User: A valine on one strand of the target is touched by both CDR1 and CDR2 of this nanobody. What surrounds it? The target is a DUF2185 domain-containing protein from Burkholderia.

Target sequence: MATREWPFPDPQNVAVIADKRILQGQDWIAYVSHDRDDGMWQFHANRTEPLNENDASVVSLKNVTDIDSTVFALSNLPVGWHAWRSSRNSEWKTAENKDC

Starting nanobody: QVQLVESGGGLVQPGGSLRLSCAASGFTSNFFLVNWYRQVPGQGLEWVTSIASGGTTFYADSVKGRFTVSRDNPKSTVSLQMNSLKPEDTGVYYCMAFFSGDPLRPHWGQGTQVTVSS

Folding the sequences together gives this model.
Amino acid sequence: MATREWPFPDPQNVAVIADKRILQGQDWIAYVSHDRDDGMWQFHANRTEPLNENDASVVSLKNVTDIDSTVFALSNLPVGWHAWRSSRNSEWKTAENKDC
Amino acid sequence: QVQLVESGGGLVQPGGSLRLSCAASGFTSNFFLVNWYRQVPGQGLEWVTSIASGGTTFYADSVKGRFTVSRDNPKSTVSLQMNSLKPEDTGVYYCMAFFSGDPLRPHWGQGTQVTVSS
């Protein structure tokens, strides 16, 4: 059995930004960005409004994957790309984020 | 306009210590998240440590136990205490910050050189 189960190039304990509703179990991850300039990961709920400081929290990447293992499919998402889906059970659609 | 300035770099022998500072100016809100990265010769940019607005700290395994990140919000300053320095810690250290007023917009410092050599 392989000793490494972590597929991201980022360490498990790296700080990432996530919507509090995801962290509280009140929503699902609808949009993910892997930011070009800083390599940050952002995990957004299914919102129609931009994420603001009252909605955002900082946690480890491992915390996010523990909450929703479907994000492991994005372990190879390059910096400067983003991903979205229409439901928790849908496959991720990905593209380069030209606005990044 | 927000600006970040790193300071405290220099030349130190293996086993020595340095204290880096990241000072913010021109901002109207508190730090939301501060990251330290380093550019090590022959390698890409490497994440070193983070400190969040609530005081939670995050460390790369390579620096855990040797480096301590802390903040002084009234002075708009984040510090990185680096102890037991090794030659592999040599590089340019950058702070990058998100501020509470616009917590998804990063701001970068220009970097400070750390050299660990006998």

Expert: That is Val58, numbering sequentially along each chain. It shares a hydrophobic strand surface with the target's Ala15, Ile17 and Met40, bordered by loops carrying Asn13, Asp38 and Leu51 to Glu53. All structures and binding effects here are computed, not measured.

User: The first step swaps a residue in the binder's CDR3: p.Leu104Asn. How does it fare?

Expert: It ranks far worse than the start. Leu104 rests against the target's Leu51, whereas the asparagine variant finds no reliable pose. A polar amide probably suits that greasy neighbour poorly.

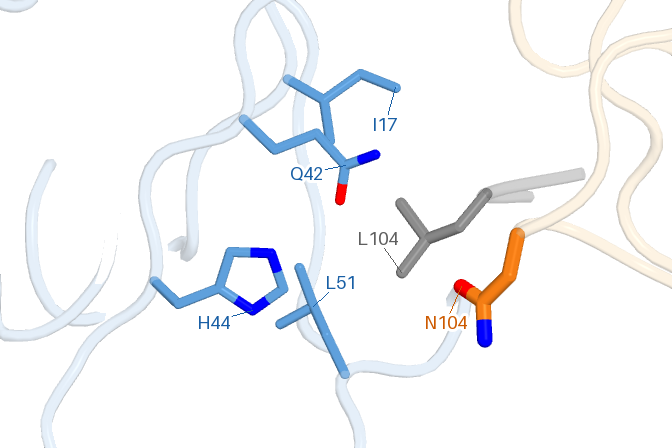
p.Leu104Asn overlaid on the earlier pose near the target's Leu51, with old side chains gray, new ones orange and target residues blue. In every panel, a dashed line is a polar contact in that particular model; some don't hold up in repeat predictions, and the text doesn't count them.

User: What about p.Ser100Pro with p.Leu104Lys?

Expert: The pair is predicted to weaken binding greatly, leaving no dependable pose. Ser100 only grazes the target's Glu53. Proline may constrain CDR3, and lysine puts a charge where leucine meets the target's Leu51; either could be responsible.

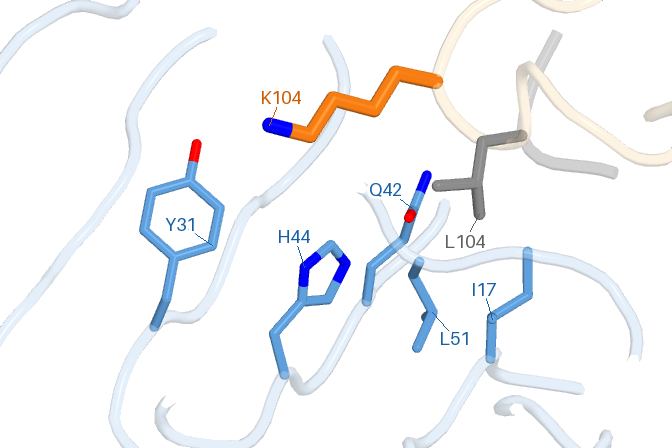
p.Leu104Lys with the target's Ile17, Gln42, His44 and Leu51.

User: And p.Tyr59Trp, in CDR2?

Expert: This ranks better and becomes the best design so far. Both residues hydrogen-bond to the target's Asn13 through their backbone, so the contacts leave the gain unexplained.

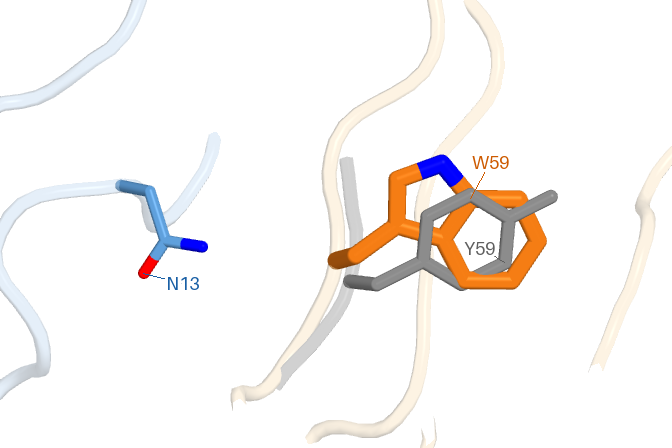
p.Tyr59Trp beside the target's Asn13.

User: With Trp59 kept, what do p.Phe32Tyr and p.Leu33Phe do in CDR1?

Expert: They are predicted to impair binding severely. Phe32 lies against the target's Ile17, Ala56, Ser57 and Val58, and Leu33 also meets Val58. The variant has no trustworthy pose, perhaps because the added hydroxyl or the extra ring crowds this patch.

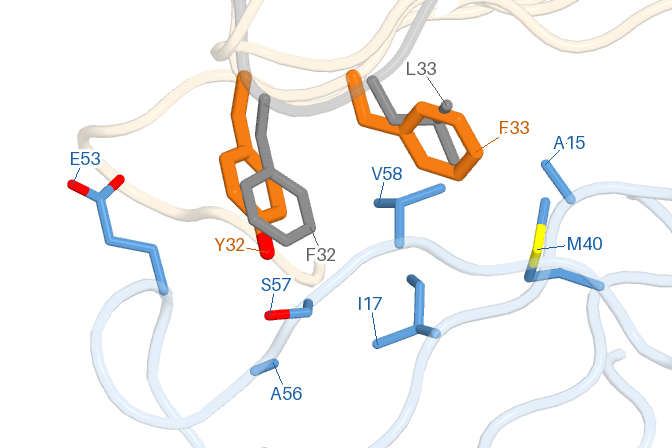
p.Phe32Tyr and p.Leu33Phe around the target's Ile17, Met40, Ala56 and Val58.

User: Suppose p.Leu33Phe comes with p.Phe98Ile instead?

Expert: That ranks far worse. Phe33 adds the target's Ala15 and Met40 to its Val58 contact, but Ile98 in CDR3 merely brushes Ile17, where Phe98 leans on both Ile17 and Met40. The binder's Phe32 also trades Ile17 and Ser57 for Glu53. Hydrophobic packing seems disturbed, though neither swap can be blamed alone.

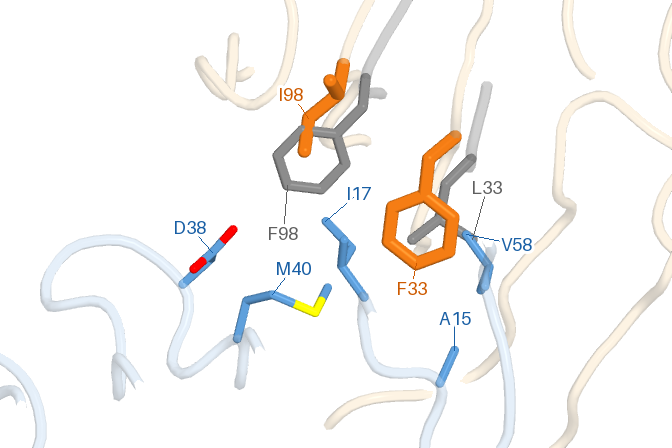
p.Leu33Phe and p.Phe98Ile near the target's Ala15, Ile17, Met40 and Val58.

User: How does p.Phe32Val do by itself?

Expert: It is predicted to weaken binding sharply, and no convincing pose emerges. Valine is hydrophobic but probably too short to span the target's Ile17, Ala56 and Val58 as the ring does.

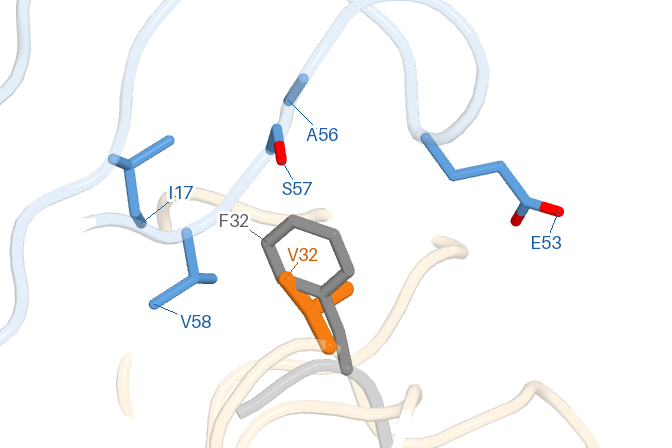
p.Phe32Val overlaid on the earlier pose, near the target's Ile17, Ala56 and Val58.

User: What happens with p.Ser50Tyr in CDR2?

Expert: The design ranks far worse, with its placement uncertain. Serine just skims the target's Ala15, but a light contact need not mean spare room: tyrosine may simply not fit.

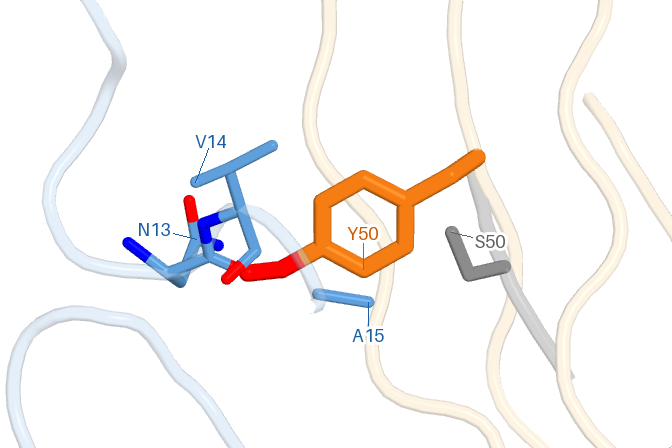
p.Ser50Tyr with the target's Asn13, Val14 and Ala15.

User: And p.Phe32Leu?

Expert: It ranks worse. Of the ring's partners on the target, leucine keeps only Val58. The binder's Leu33 picks up Ala15 and Pro103 picks up Ala56, while Leu104 exchanges Ile17 for His44 and Gly101 loses its backbone hydrogen bond to Glu53. Leucine apparently covers too little of the patch.

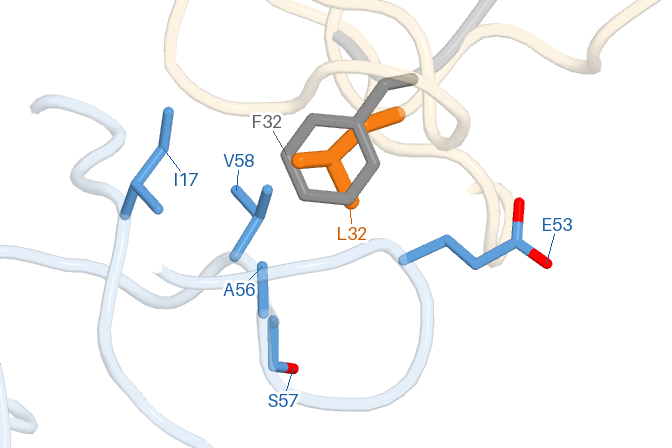
p.Phe32Leu with the target's Ile17, Ala56, Ser57 and Val58.

User: What of p.Asn35Ser in CDR1 with p.Phe58Asn in CDR2?

Expert: Together they are predicted to impair binding heavily, giving no reliable pose. The binder's Asn35 hardly reaches the target's Met40, whereas its Phe58 covers the target's Ala15, Val58, Val59 and Ser60. Losing that ring is the likelier cause, though it is not tested separately.

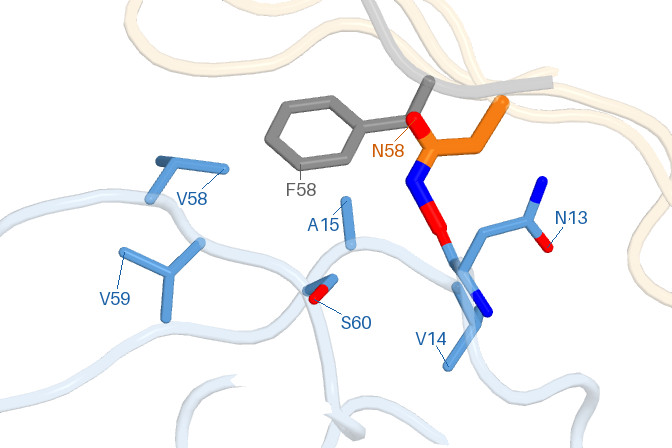
p.Phe58Asn with the target's Ala15, Val58, Val59 and Ser60.

User: How about p.Phe32Met?

Expert: This ranks far worse, without a dependable pose. Methionine is long and nonpolar, but its flexible chain presumably cannot replace a flat ring against the target's Ile17 and Val58.

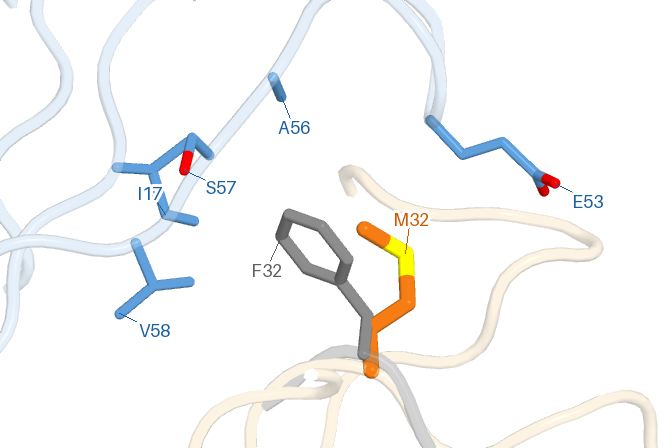
p.Phe32Met overlaid on the earlier pose, near the target's Ile17, Ala56 and Val58.

User: What does p.Ala52Trp do in CDR2?

Expert: It is predicted to weaken binding greatly. The binder's Ala52 sits against the target's Val58, and the variant cannot be placed with confidence. An indole is probably too bulky for a spot that a methyl group already reaches.

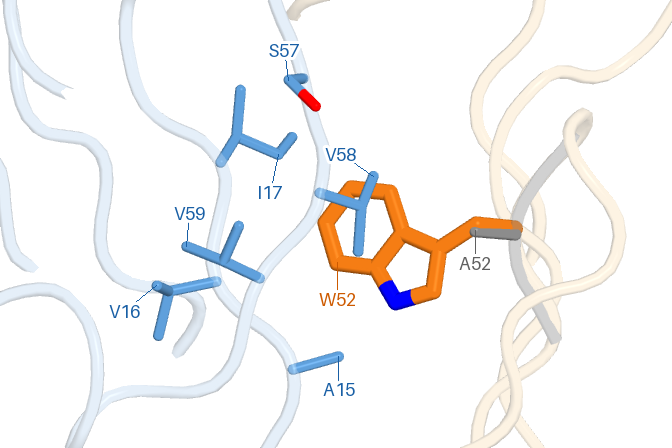
p.Ala52Trp overlaid on the earlier pose, near the target's Ala15, Ile17 and Val58.

User: And p.Pro103Ile in CDR3?

Expert: The swap is predicted to strengthen binding greatly, and it joins Trp59 in the best design so far. Isoleucine contacts the target's Asn52 and Glu53, just as proline does. The binder's Phe32 trades Ser57 for Glu53, and Leu104 trades Leu51 for Gln42. Removing proline's constraint may let the loop settle differently, but the contacts alone do not explain so large a gain.

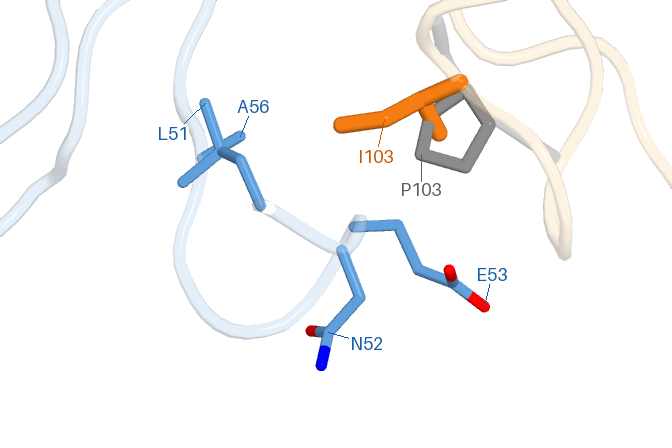
p.Pro103Ile beside the target's Leu51, Asn52, Glu53 and Ala56.

User: From there, what about p.Ser29Gly with p.Gly101Asn?

Expert: The ranking is essentially unchanged, so neither is kept. Position 29 in CDR1 has no lasting target contact either way. In CDR3, Asn101 loses glycine's backbone hydrogen bond to the target's Glu53 and only grazes it, while Ser100 now leans on that glutamate, possibly compensating.

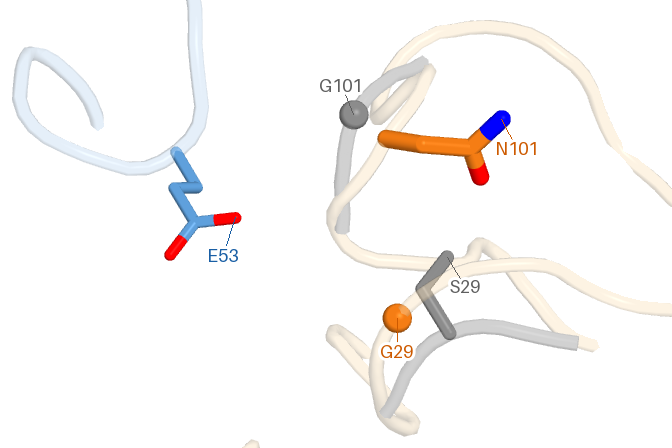
p.Ser29Gly and p.Gly101Asn, with the target's Glu53.

User: How do p.Phe98Lys and p.Ser100Asn fare?

Expert: They are predicted to improve binding, and both enter the best design so far. Lys98 gives up phenylalanine's contact with the target's Met40 and forms a salt bridge with Asp38. Asn100 rests on Glu53, which serine only brushes. The binder's Leu33 now reaches Met40, Pro106 meets Asp37, and Trp108 hydrogen-bonds to the Asp37 backbone. A positive charge plausibly suits this acidic loop, though the credit belongs to the pair.

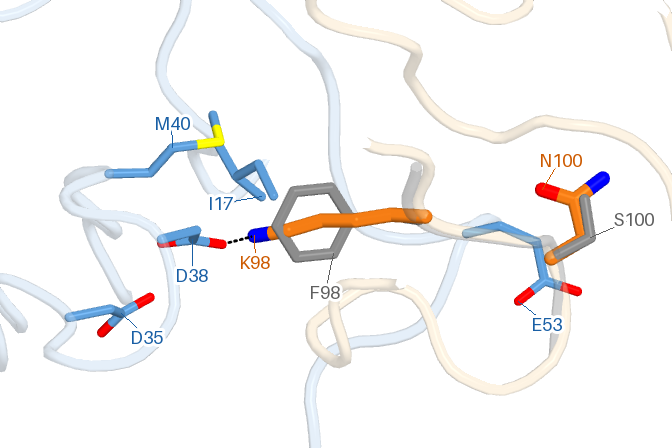
p.Phe98Lys and p.Ser100Asn with the target's Asp35, Asp38, Met40 and Glu53.

User: And p.Leu33Val on that design?

Expert: It ranks about the same, so leucine stays. Valine keeps the target's Val58 but loses Met40, which the binder's Lys98 now touches, perhaps making up the difference.

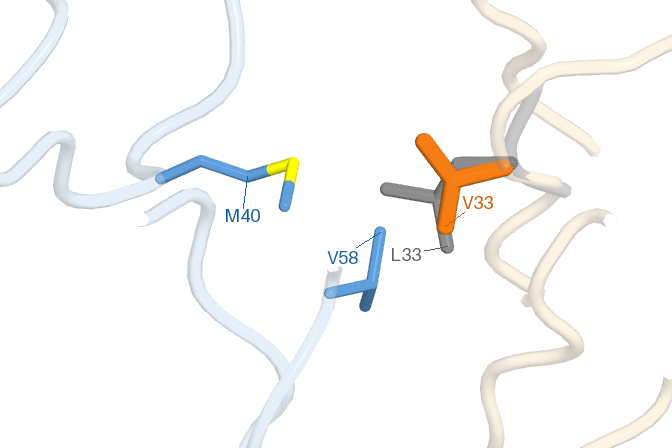
p.Leu33Val with the target's Met40 and Val58.

User: What about p.Ile103Tyr?

Expert: Predicted binding hardly changes, and isoleucine is retained. In this design Ile103 touches the target's Leu51, Asn52 and Glu53. Tyrosine exchanges Leu51 for Ala56, which the binder's Phe32 loses, so contacts seem redistributed without net benefit.

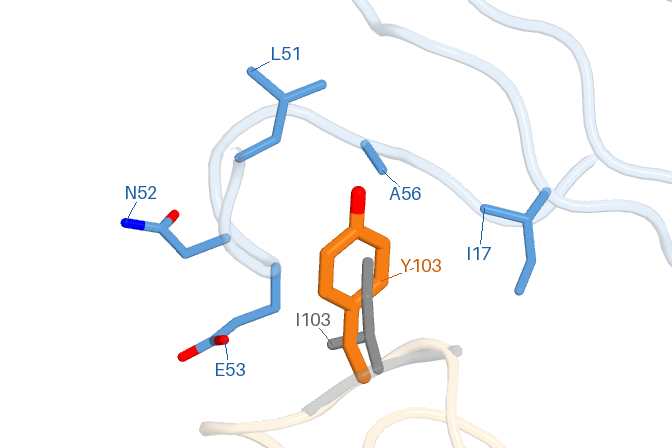
p.Ile103Tyr with the target's Leu51, Asn52, Glu53 and Ala56.

User: Which design is best overall?

Expert: The one carrying p.Tyr59Trp, p.Phe98Lys, p.Ser100Asn and p.Pro103Ile. It ranks far better than the start, and its interface is predicted with confidence.

Final sequence: QVQLVESGGGLVQPGGSLRLSCAASGFTSNFFLVNWYRQVPGQGLEWVTSIASGGTTFWADSVKGRFTVSRDNPKSTVSLQMNSLKPEDTGVYYCMAKFNGDILRPHWGQGTQVTVSS

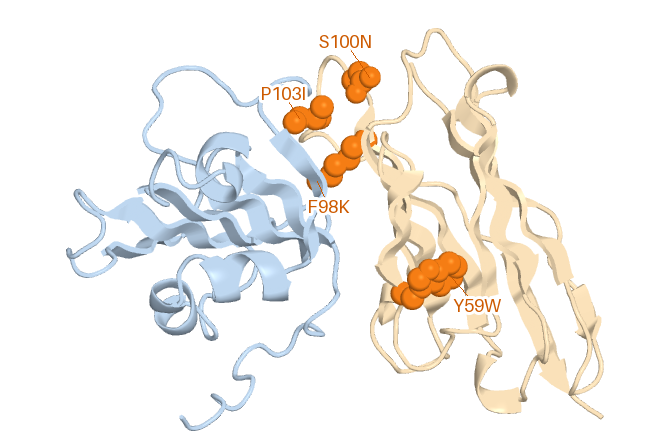
The whole final complex, with the target pale blue, the binder pale orange and side chains that differ from the start as orange spheres.

User: What does this target want from a binder?

Expert: The predictions favor hydrophobic cover around the target's Val58. That means phenylalanine at binder position 32, leucine or valine at 33, a small residue at 52 and the existing Phe58. Near the target's Asn13, they favor tryptophan at 59, alongside the unchanged framework contact from Trp47.

In CDR3, they favor isoleucine or tyrosine at 103 against the target's Asn52 and Glu53, and leucine at 104, finally beside Ile17 and Gln42. Lys98 with Asn100 suits the acidic Asp38 and Glu53, with the binder's Met96, Pro106 and Trp108 also lining the Asp38 loop.

They argue against aliphatic replacements for Phe32, bulky rings at 50 or 52, and asparagine at 104. Lysine at 104, proline at 100, tyrosine at 32, phenylalanine at 33, isoleucine at 98, serine at 35 and asparagine at 58 also call for caution, though each appears only in combinations predicted to impair binding.